Designing a minibinder against a flavodoxin-like domain-containing protein

The target, a flavodoxin-like domain-containing protein, has this sequence: MNRAVVYYSLSGNTKEAAKVIARKLGAKIFEIDLVKPLPKNTVRQMIVGGMQSTFGRRPKIKGVPDNIDYYDEIILGMPVWAGMPASPVNTFIKNYGVADKIDAVFTFSGGGDNDRCLLQLSKSLKNLKNQVALADRNSNAAKDNQEKLEKFVMSIK

The starting binder has this sequence: SLADMTEEELIDLSEETYRELKAAMKELKDNPGSGAAQAKIAELLEKAREYFAKLVGEGAEDFFKDFVNDVFTRAIDFDD

Backbone model:
Amino acid sequence: MNRAVVYYSLSGNTKEAAKVIARKLGAKIFEIDLVKPLPKNTVRQMIVGGMQSTFGRRPKIKGVPDNIDYYDEIILGMPVWAGMPASPVNTFIKNYGVADKIDAVFTFSGGGDNDRCLLQLSKSLKNLKNQVALADRNSNAAKDNQEKLEKFVMSIK
Amino acid sequence: SLADMTEEELIDLSEETYRELKAAMKELKDNPGSGAAQAKIAELLEKAREYFAKLVGEGAEDFFKDFVNDVFTRAIDFDD
Repeated sequence: MNRAVVYYSLSGNTKEAAKVIARKLGAKIFEIDLVKPLPKNTVRQMIVGGMQSTFGRRPKIKGVPDNIDYYDEIILGMPVWAGMPASPVNTFIKNYGVADKIDAVFTFSGGGDNDRCLLQLSKSLKNLKNQVALADRNSNAAKDNQEKLEKFVMSIK
Repeated sequence: SLADMTEEELIDLSEETYRELKAAMKELKDNPGSGAAQAKIAELLEKAREYFAKLVGEGAEDFFKDFVNDVFTRAIDFDD
């Protein structure tokens, strides 16, 4: 089984979880990012990012490896923006022919909830088997992140 | 009026509201019994809710949740 962890991270939460997941699974790890960055101002960044996610935008991305088709299983990590998948994840799912290989997702949000995000993802990810909703490291709900992450990894293995 | 504002104007107003909220949260932290700070926070939260309703319509509550969470998280991190 050739596994890849593919993730987008704005504030570093998703990146740190991706590193742990990749190490425990022996998976390759790839960061995707926006070609055109979001505004640097934190509030404008949140508003513009959330609008992209709400409207289902597919901004241009970079960091997808040329050999993405080599991998049998993709574990996809993302922040949740306005209850929806972060917009770079939309581009990855829709434009790279990989939707059938994404069978696990992990999400970060302020409160550690991803119900609407999962409903949206389920429209495209027909083989999704495992998921975990993690909370921002500054949230009280983040206390449970490590246990949730361990269970998520064990369910994939 | 709000109805006539452009997207960019609403984003600017939302950013200004965020700054005022951070200041009011700091004042409340410094003076926990301040009714004036509490009232100001409530007013500013309602403004933000209105701006987000105009920006995204039915998605506004998830925007508002993100906004509130970020403001309160950063207000905790304000102190030296």

All structures and binding outcomes here come from computation rather than experiment.

1. Q: What does E7A+D66E do, in the binder's first and third helices? A: The design is predicted to bind worse than the start, which remains the working design. Originally, Glu7 rests against the target's Met51, and Asp66 hydrogen-bonds to the backbone of Ala82 in a target loop. The variant cannot be placed reliably, so its contacts are unknown. Alanine offers less surface, and the longer glutamate may overshoot the backbone; either could be responsible.

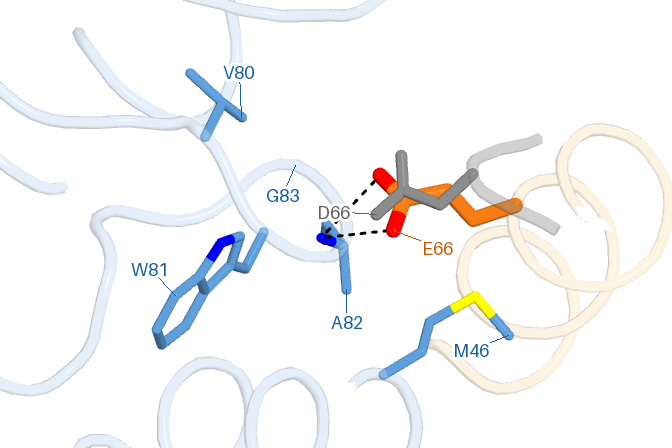
D66E is shown near the target's Met46, Trp81 and Ala82, with the old side chain gray, the new one orange and target residues blue. Throughout, dashed lines are the polar contacts of just the one model drawn; the discussion ignores those that don't recur across predictions.

2. Q: How does S14D+F63R, also in the first and third helices, compare? A: It scores below the working design and is not kept. Ser14 only grazes the target's Ile47, whereas Phe63 sits against the target's Ile47, Gly50, Met51 and Ala82. The variant's position is uncertain, but both replacements bring charge toward a largely nonpolar patch, where shedding water would probably be costly.

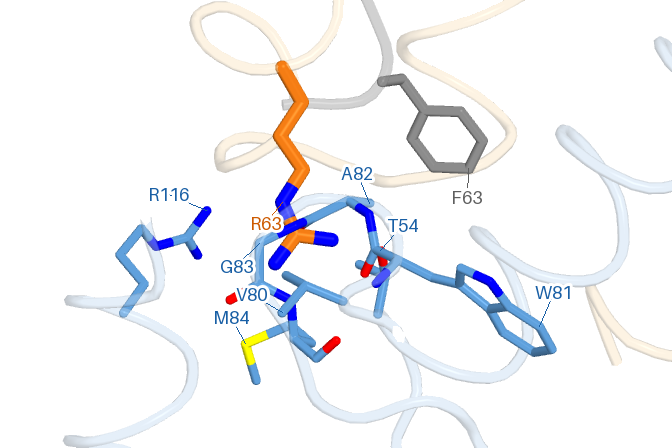
F63R is laid onto the earlier design's pose, near the target's Thr54, Trp81, Ala82 and Arg116.

3. Q: What happens with E15D+F63W? A: This design is expected to be a weaker binder and is set aside. Glu15, in the binder's first helix, hydrogen-bonds to the target's Asn41, lies against Val43 and Arg44, and forms a salt bridge with that arginine. No dependable binding arrangement emerges for the variant. Aspartate keeps the charge but may fall short of these partners, while tryptophan may be too bulky for the space Phe63 fills.

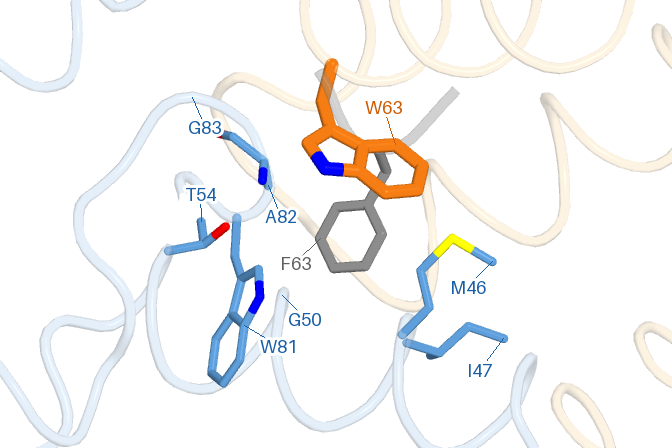
F63W is laid onto the earlier design's pose, near the target's Met46, Ile47, Gly50 and Ala82.

4. Q: What is the effect of E7G+F63M? A: Binding is predicted to be worse, so the start stays in place. Both original residues touch the target's Met51, and the variant's placement is unresolved. Glycine removes a side chain and tends to loosen a helix. Methionine is nonpolar but trades a rigid ring for a flexible chain, which may fill the patch less well.

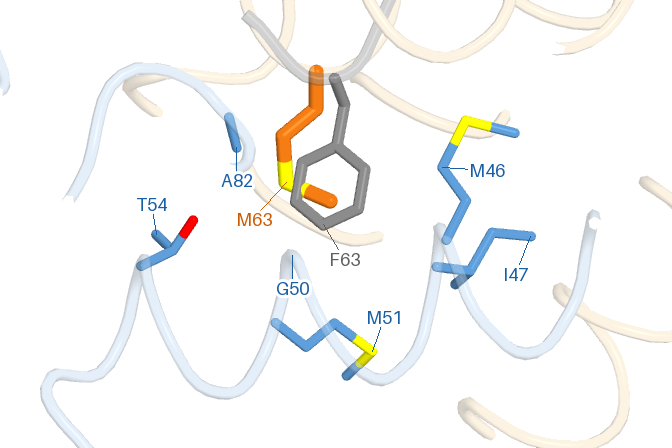
F63M is laid onto the earlier design's pose, near the target's Ile47, Gly50, Met51 and Ala82.

5. Q: How does D66E+N69D, a pair in the third helix, fare? A: It scores below the working design and is dropped. Beforehand, Asp66 bonds to the backbone of the target's Ala82, and Asn69 lies against the target's Gly110. With no trustworthy model of the new complex, the cause is open. Glutamate may misplace the backbone bond, and Asp69 adds negative charge near loops that already carry the target's Asp113 and Asp136.

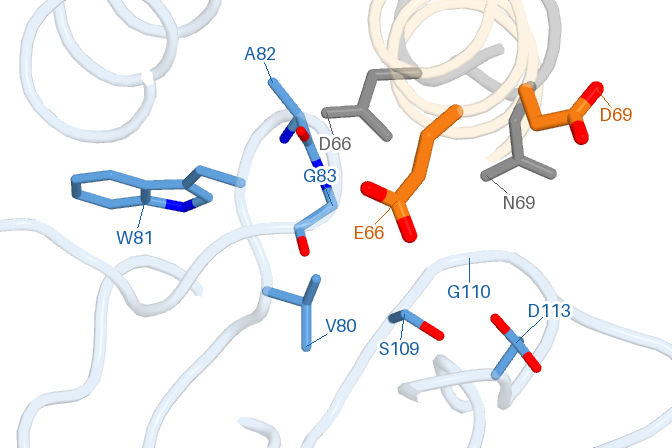
D66E+N69D is laid onto the earlier design's pose, near the target's Ala82, Gly110 and Asp113.

6. Q: What about F52L+R74Y, in the second helix and the loop after the third? A: The design is predicted to bind worse and is not carried forward. Phe52 has no consistent contact with the target, and Arg74 only brushes the target's Thr42. The variant has no reliable placement, and these sparse contacts do not explain the result.

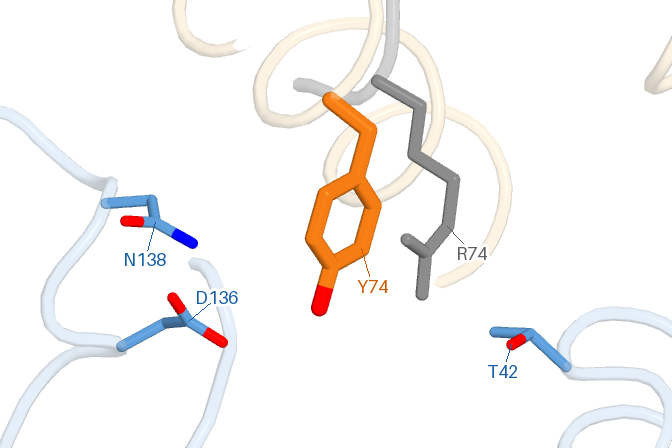
R74Y is shown with the target's Thr42, Asp136 and Asn138.

7. Q: Where does D66S+R74T land? A: It lands below the working design in score, so the start is retained. How this variant meets the target is unclear. Serine can hydrogen-bond, but it is shorter than Asp66 and uncharged, so it may not reproduce the bond to the target's Ala82 backbone. Replacing Arg74, despite its faint contact with the target's Thr42, could also contribute.

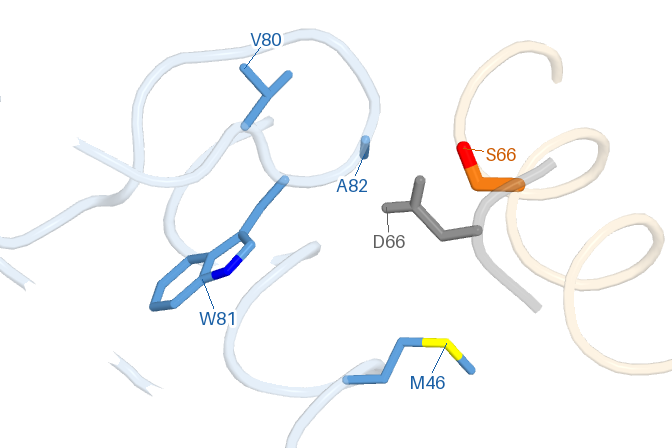
D66S is shown with the target's Met46, Val80, Trp81 and Ala82.

8. Q: What does N69Y+A75P do, in the third helix and the loop that follows? A: The design is expected to be a much stronger binder and becomes the working design. Asn69 touched only the target's Gly110. Tyr69 keeps that contact and reaches the target's Asp136, both resting against it and hydrogen-bonding to it. A ring with a polar tip plausibly suits these loops, covering the glycine while bonding to the acid. Position 75 has no persistent target contact before or after, though proline may stiffen the loop, so the credit cannot be divided. Elsewhere, the binder's Val56 gains contact with the target's Phe55, and its Thr73 leaves the target's Asn138.

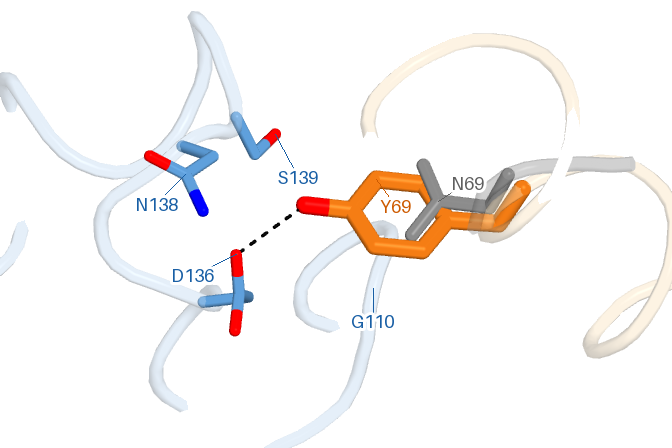
N69Y is shown with the target's Gly110, Asp136, Asn138 and Ser139.

9. Q: What follows from V56L+F64Y, in the second and third helices? A: Predicted binding is far better, and both replacements join N69Y+A75P in the working design. Val56 touched the target's Met51, Thr54 and Phe55, whereas Leu56 settles against Gly50 and Met51. Leucine's longer reach may suit the hollow that a glycine leaves on a helix. The binder's neighboring residues adjust: Leu55 gains the target's Ile47, and Phe63 trades Gly50 and Met51 for Met46. The binder's Glu15 stops resting against the target's Arg44 but keeps the salt bridge. Neither Phe64 nor Tyr64 steadily touches the target, although an indirect contribution remains possible.

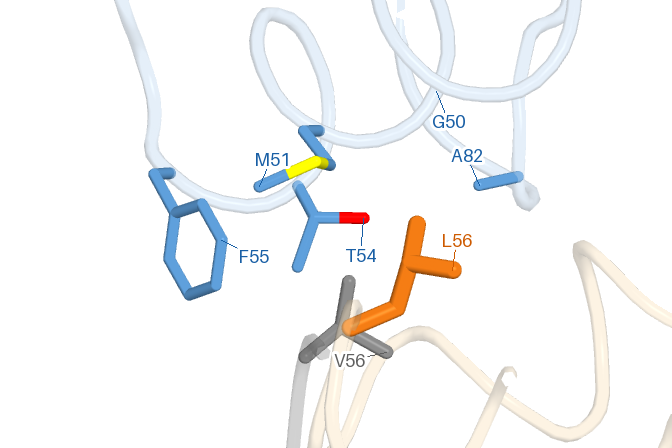
V56L is shown with the target's Gly50, Met51, Thr54 and Phe55.

10. Q: How does the first-helix pair D12Q+E15Y perform? A: It scores far below the working design and is discarded. Asp12 and Glu15 each formed a salt bridge with the target's Arg44. Gln12 offers only a neutral hydrogen bond to it, and Tyr15 lies against the target's Asn41 and Val43 without Glu15's hydrogen bond to Asn41. The lost charge pairing is the likeliest cause. The binder's Leu55 also loses the target's Ile47, while its Arg74 gains Thr42.

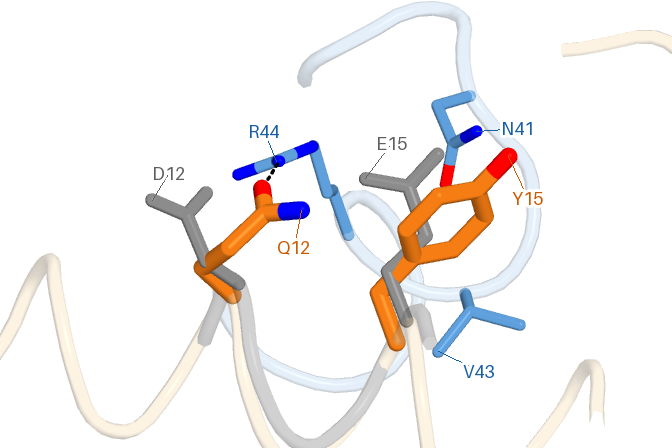
D12Q+E15Y is shown with the target's Asn41, Val43 and Arg44.

11. Q: What comes of E7D+G59N, in the first and third helices? A: The design scores about level with the working design, which is kept. Asp7 touches the target's Met51 as Glu7 did. Gly59 only skimmed the target's Thr54 and Ala82; Asn59 rests against both and hydrogen-bonds to Thr54 and Arg116. The binder's Arg74 also picks up the target's Thr42. These added contacts bring no clear predicted gain, perhaps because the new bonds merely replace bonds to water, or because the two replacements offset each other.

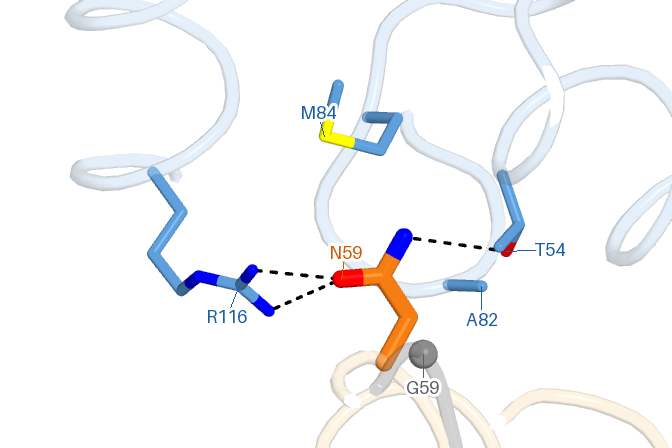
G59N is shown with the target's Thr54, Ala82, Met84 and Arg116.

12. Q: What is the result of Y18F+Y69L, in the first and third helices? A: The design is expected to be a weaker binder and is not adopted. Phe18 preserves Tyr18's contact with the target's Val43. In the working design, Tyr69 lies against the target's Gly110, Asp136 and Ser139, hydrogen-bonding to Asp136 and the Ser139 backbone. Leu69 retains only Gly110. The contacts point to position 69, where nonpolar bulk apparently cannot substitute for tyrosine's reach and hydroxyl, though Y18F is not tested alone.

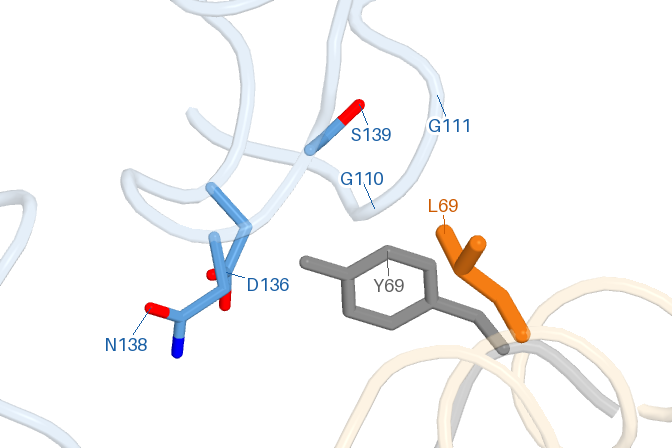
Y69L is shown with the target's Gly110, Asp136 and Ser139.

13. Q: How does L56I+T73I, in the second and third helices, turn out? A: It is predicted to bind much worse, leaving the working design unchanged. Ile56 touches the target's Thr54 instead of Gly50 and Met51. Like valine, isoleucine branches close to the backbone, which may keep it out of the spot leucine occupies. Ile73 meets the target's Asn138, where Thr73 had no lasting contact, and the binder's Phe67 gains the target's Met46. However, Tyr69 loses both its contact and its backbone bond with the target's Ser139, so either site could account for the decline.

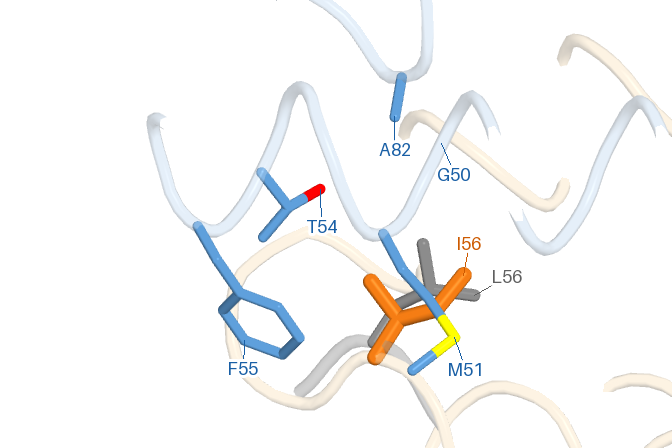
L56I is shown with the target's Gly50, Met51, Thr54 and Phe55.

14. Q: What does D12E+D66I do? A: The score falls far below the working design's, and neither replacement is kept. The variant cannot be positioned with confidence. Glu12 retains the charge Asp12 used to pair with the target's Arg44, although its reach differs. Isoleucine's side chain cannot make Asp66's hydrogen bond to the target's Ala82 backbone, making it the more likely culprit.

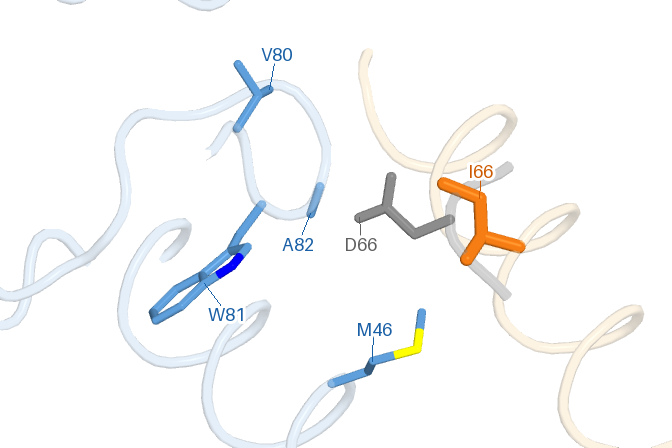
D66I is shown with the target's Met46, Val80, Trp81 and Ala82.

15. Q: And D66L+D70I, a turn apart in the third helix? A: This design is expected to be a far weaker binder and is set aside. Asp70 rested against the target's Met46, so isoleucine is a chemically reasonable neighbor, but no reliable complex is available to show the fit. Leu66 cannot bond to the target's Ala82 backbone. Poor predictions with glutamate, serine, isoleucine and leucine suggest that position 66 needs both aspartate's length and its chemistry, although each comes with a second replacement.

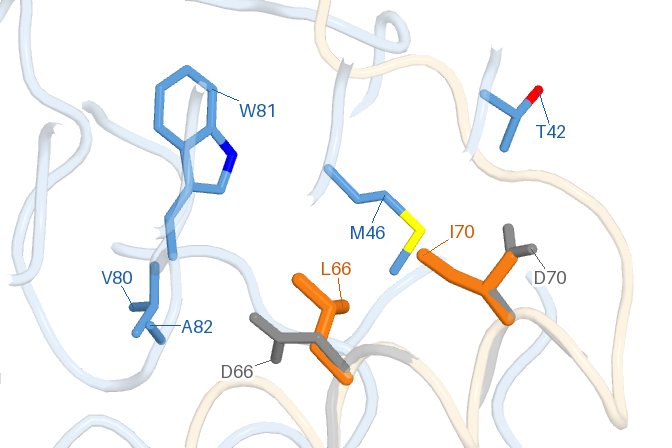
D66L+D70I is laid onto the earlier design's pose, near the target's Thr42, Met46 and Ala82.

16. Q: How does E15F+G59D compare? A: It is predicted to bind far worse, so the working design stands. The new contacts cannot be determined. Phenylalanine can supply neither Glu15's salt bridge to the target's Arg44 nor its hydrogen bond to Asn41. Asp59 puts a charge where glycine lightly met the target's Thr54 and Ala82. The earlier Asn59 design suggests there is room for a side chain this size, though not necessarily a charged one.

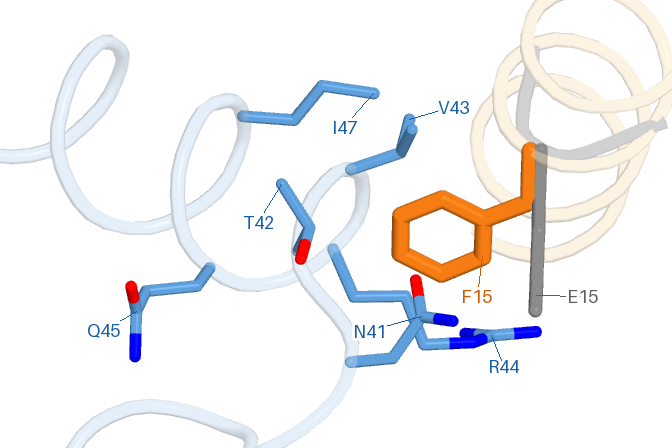
E15F is laid onto the earlier design's pose, near the target's Asn41, Val43 and Arg44.

17. Q: What happens with I11M+Y69D, in the first and third helices? A: The design scores well below the working design, a large drop, and is not kept. Met11 preserves Ile11's contacts with the target's Arg44 and Ile47. Asp69 only grazes the target's Gly110 and Gly111, giving up Tyr69's contacts and hydrogen bonds with Asp136 and Ser139. That loss, perhaps with repulsion from Asp136, probably explains most of the result.

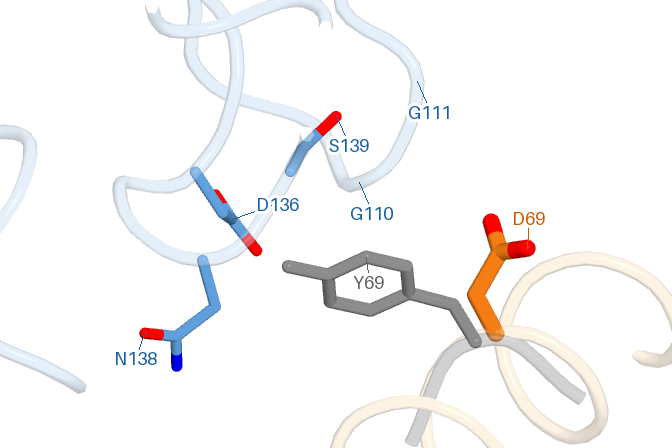
Y69D is shown with the target's Gly110, Gly111, Asp136 and Ser139.

The best design overall is design 9, carrying V56L+F64Y+N69Y+A75P. It is predicted to bind far better than the start, and its interface is modelled with confidence. Its sequence is: SLADMTEEELIDLSEETYRELKAAMKELKDNPGSGAAQAKIAELLEKAREYFAKLLGEGAEDFYKDFVYDVFTRPIDFDD

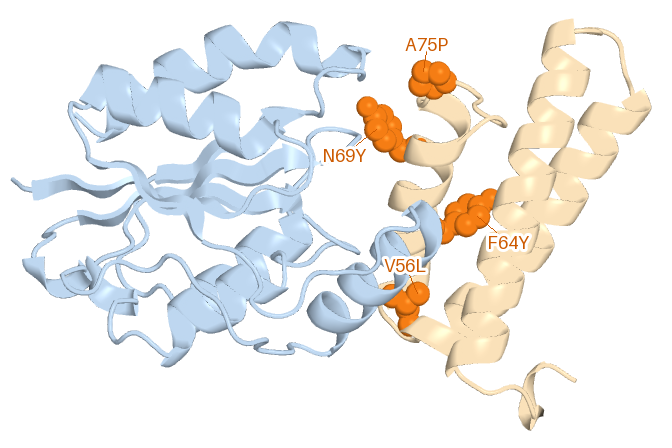
The final complex is shown with the target pale blue, the binder pale orange and the side chains that differ from the start as orange spheres.

The predictions favor a nonpolar center with well-placed polar groups around it. The binder's Ile11, Leu55, Leu56 and Phe63 cover the target helix bearing Met46, Ile47, Gly50 and Met51, with Glu7, Tyr18 and Asp70 touching its edges. Leucine is preferred at 56 and phenylalanine at 63. Acidic side chains at binder positions 8, 12 and 15 pair with the target's Arg44, and Glu15 also reaches Asn41. Along the target's loops, the favored binder residues are Asp62 for the Arg116 salt bridge, Asp66 for the Ala82 backbone, and Tyr69 for Gly110, Asp136 and Ser139.

The predictions argue against neutralizing the acids facing the target's Arg44, replacing the binder's Phe63 or Asp66, branching close to the backbone at 56, and putting leucine or aspartate at 69. Because every replacement comes in a pair, these preferences are inferences, and the roles of the binder's Tyr64 and Pro75 remain unresolved.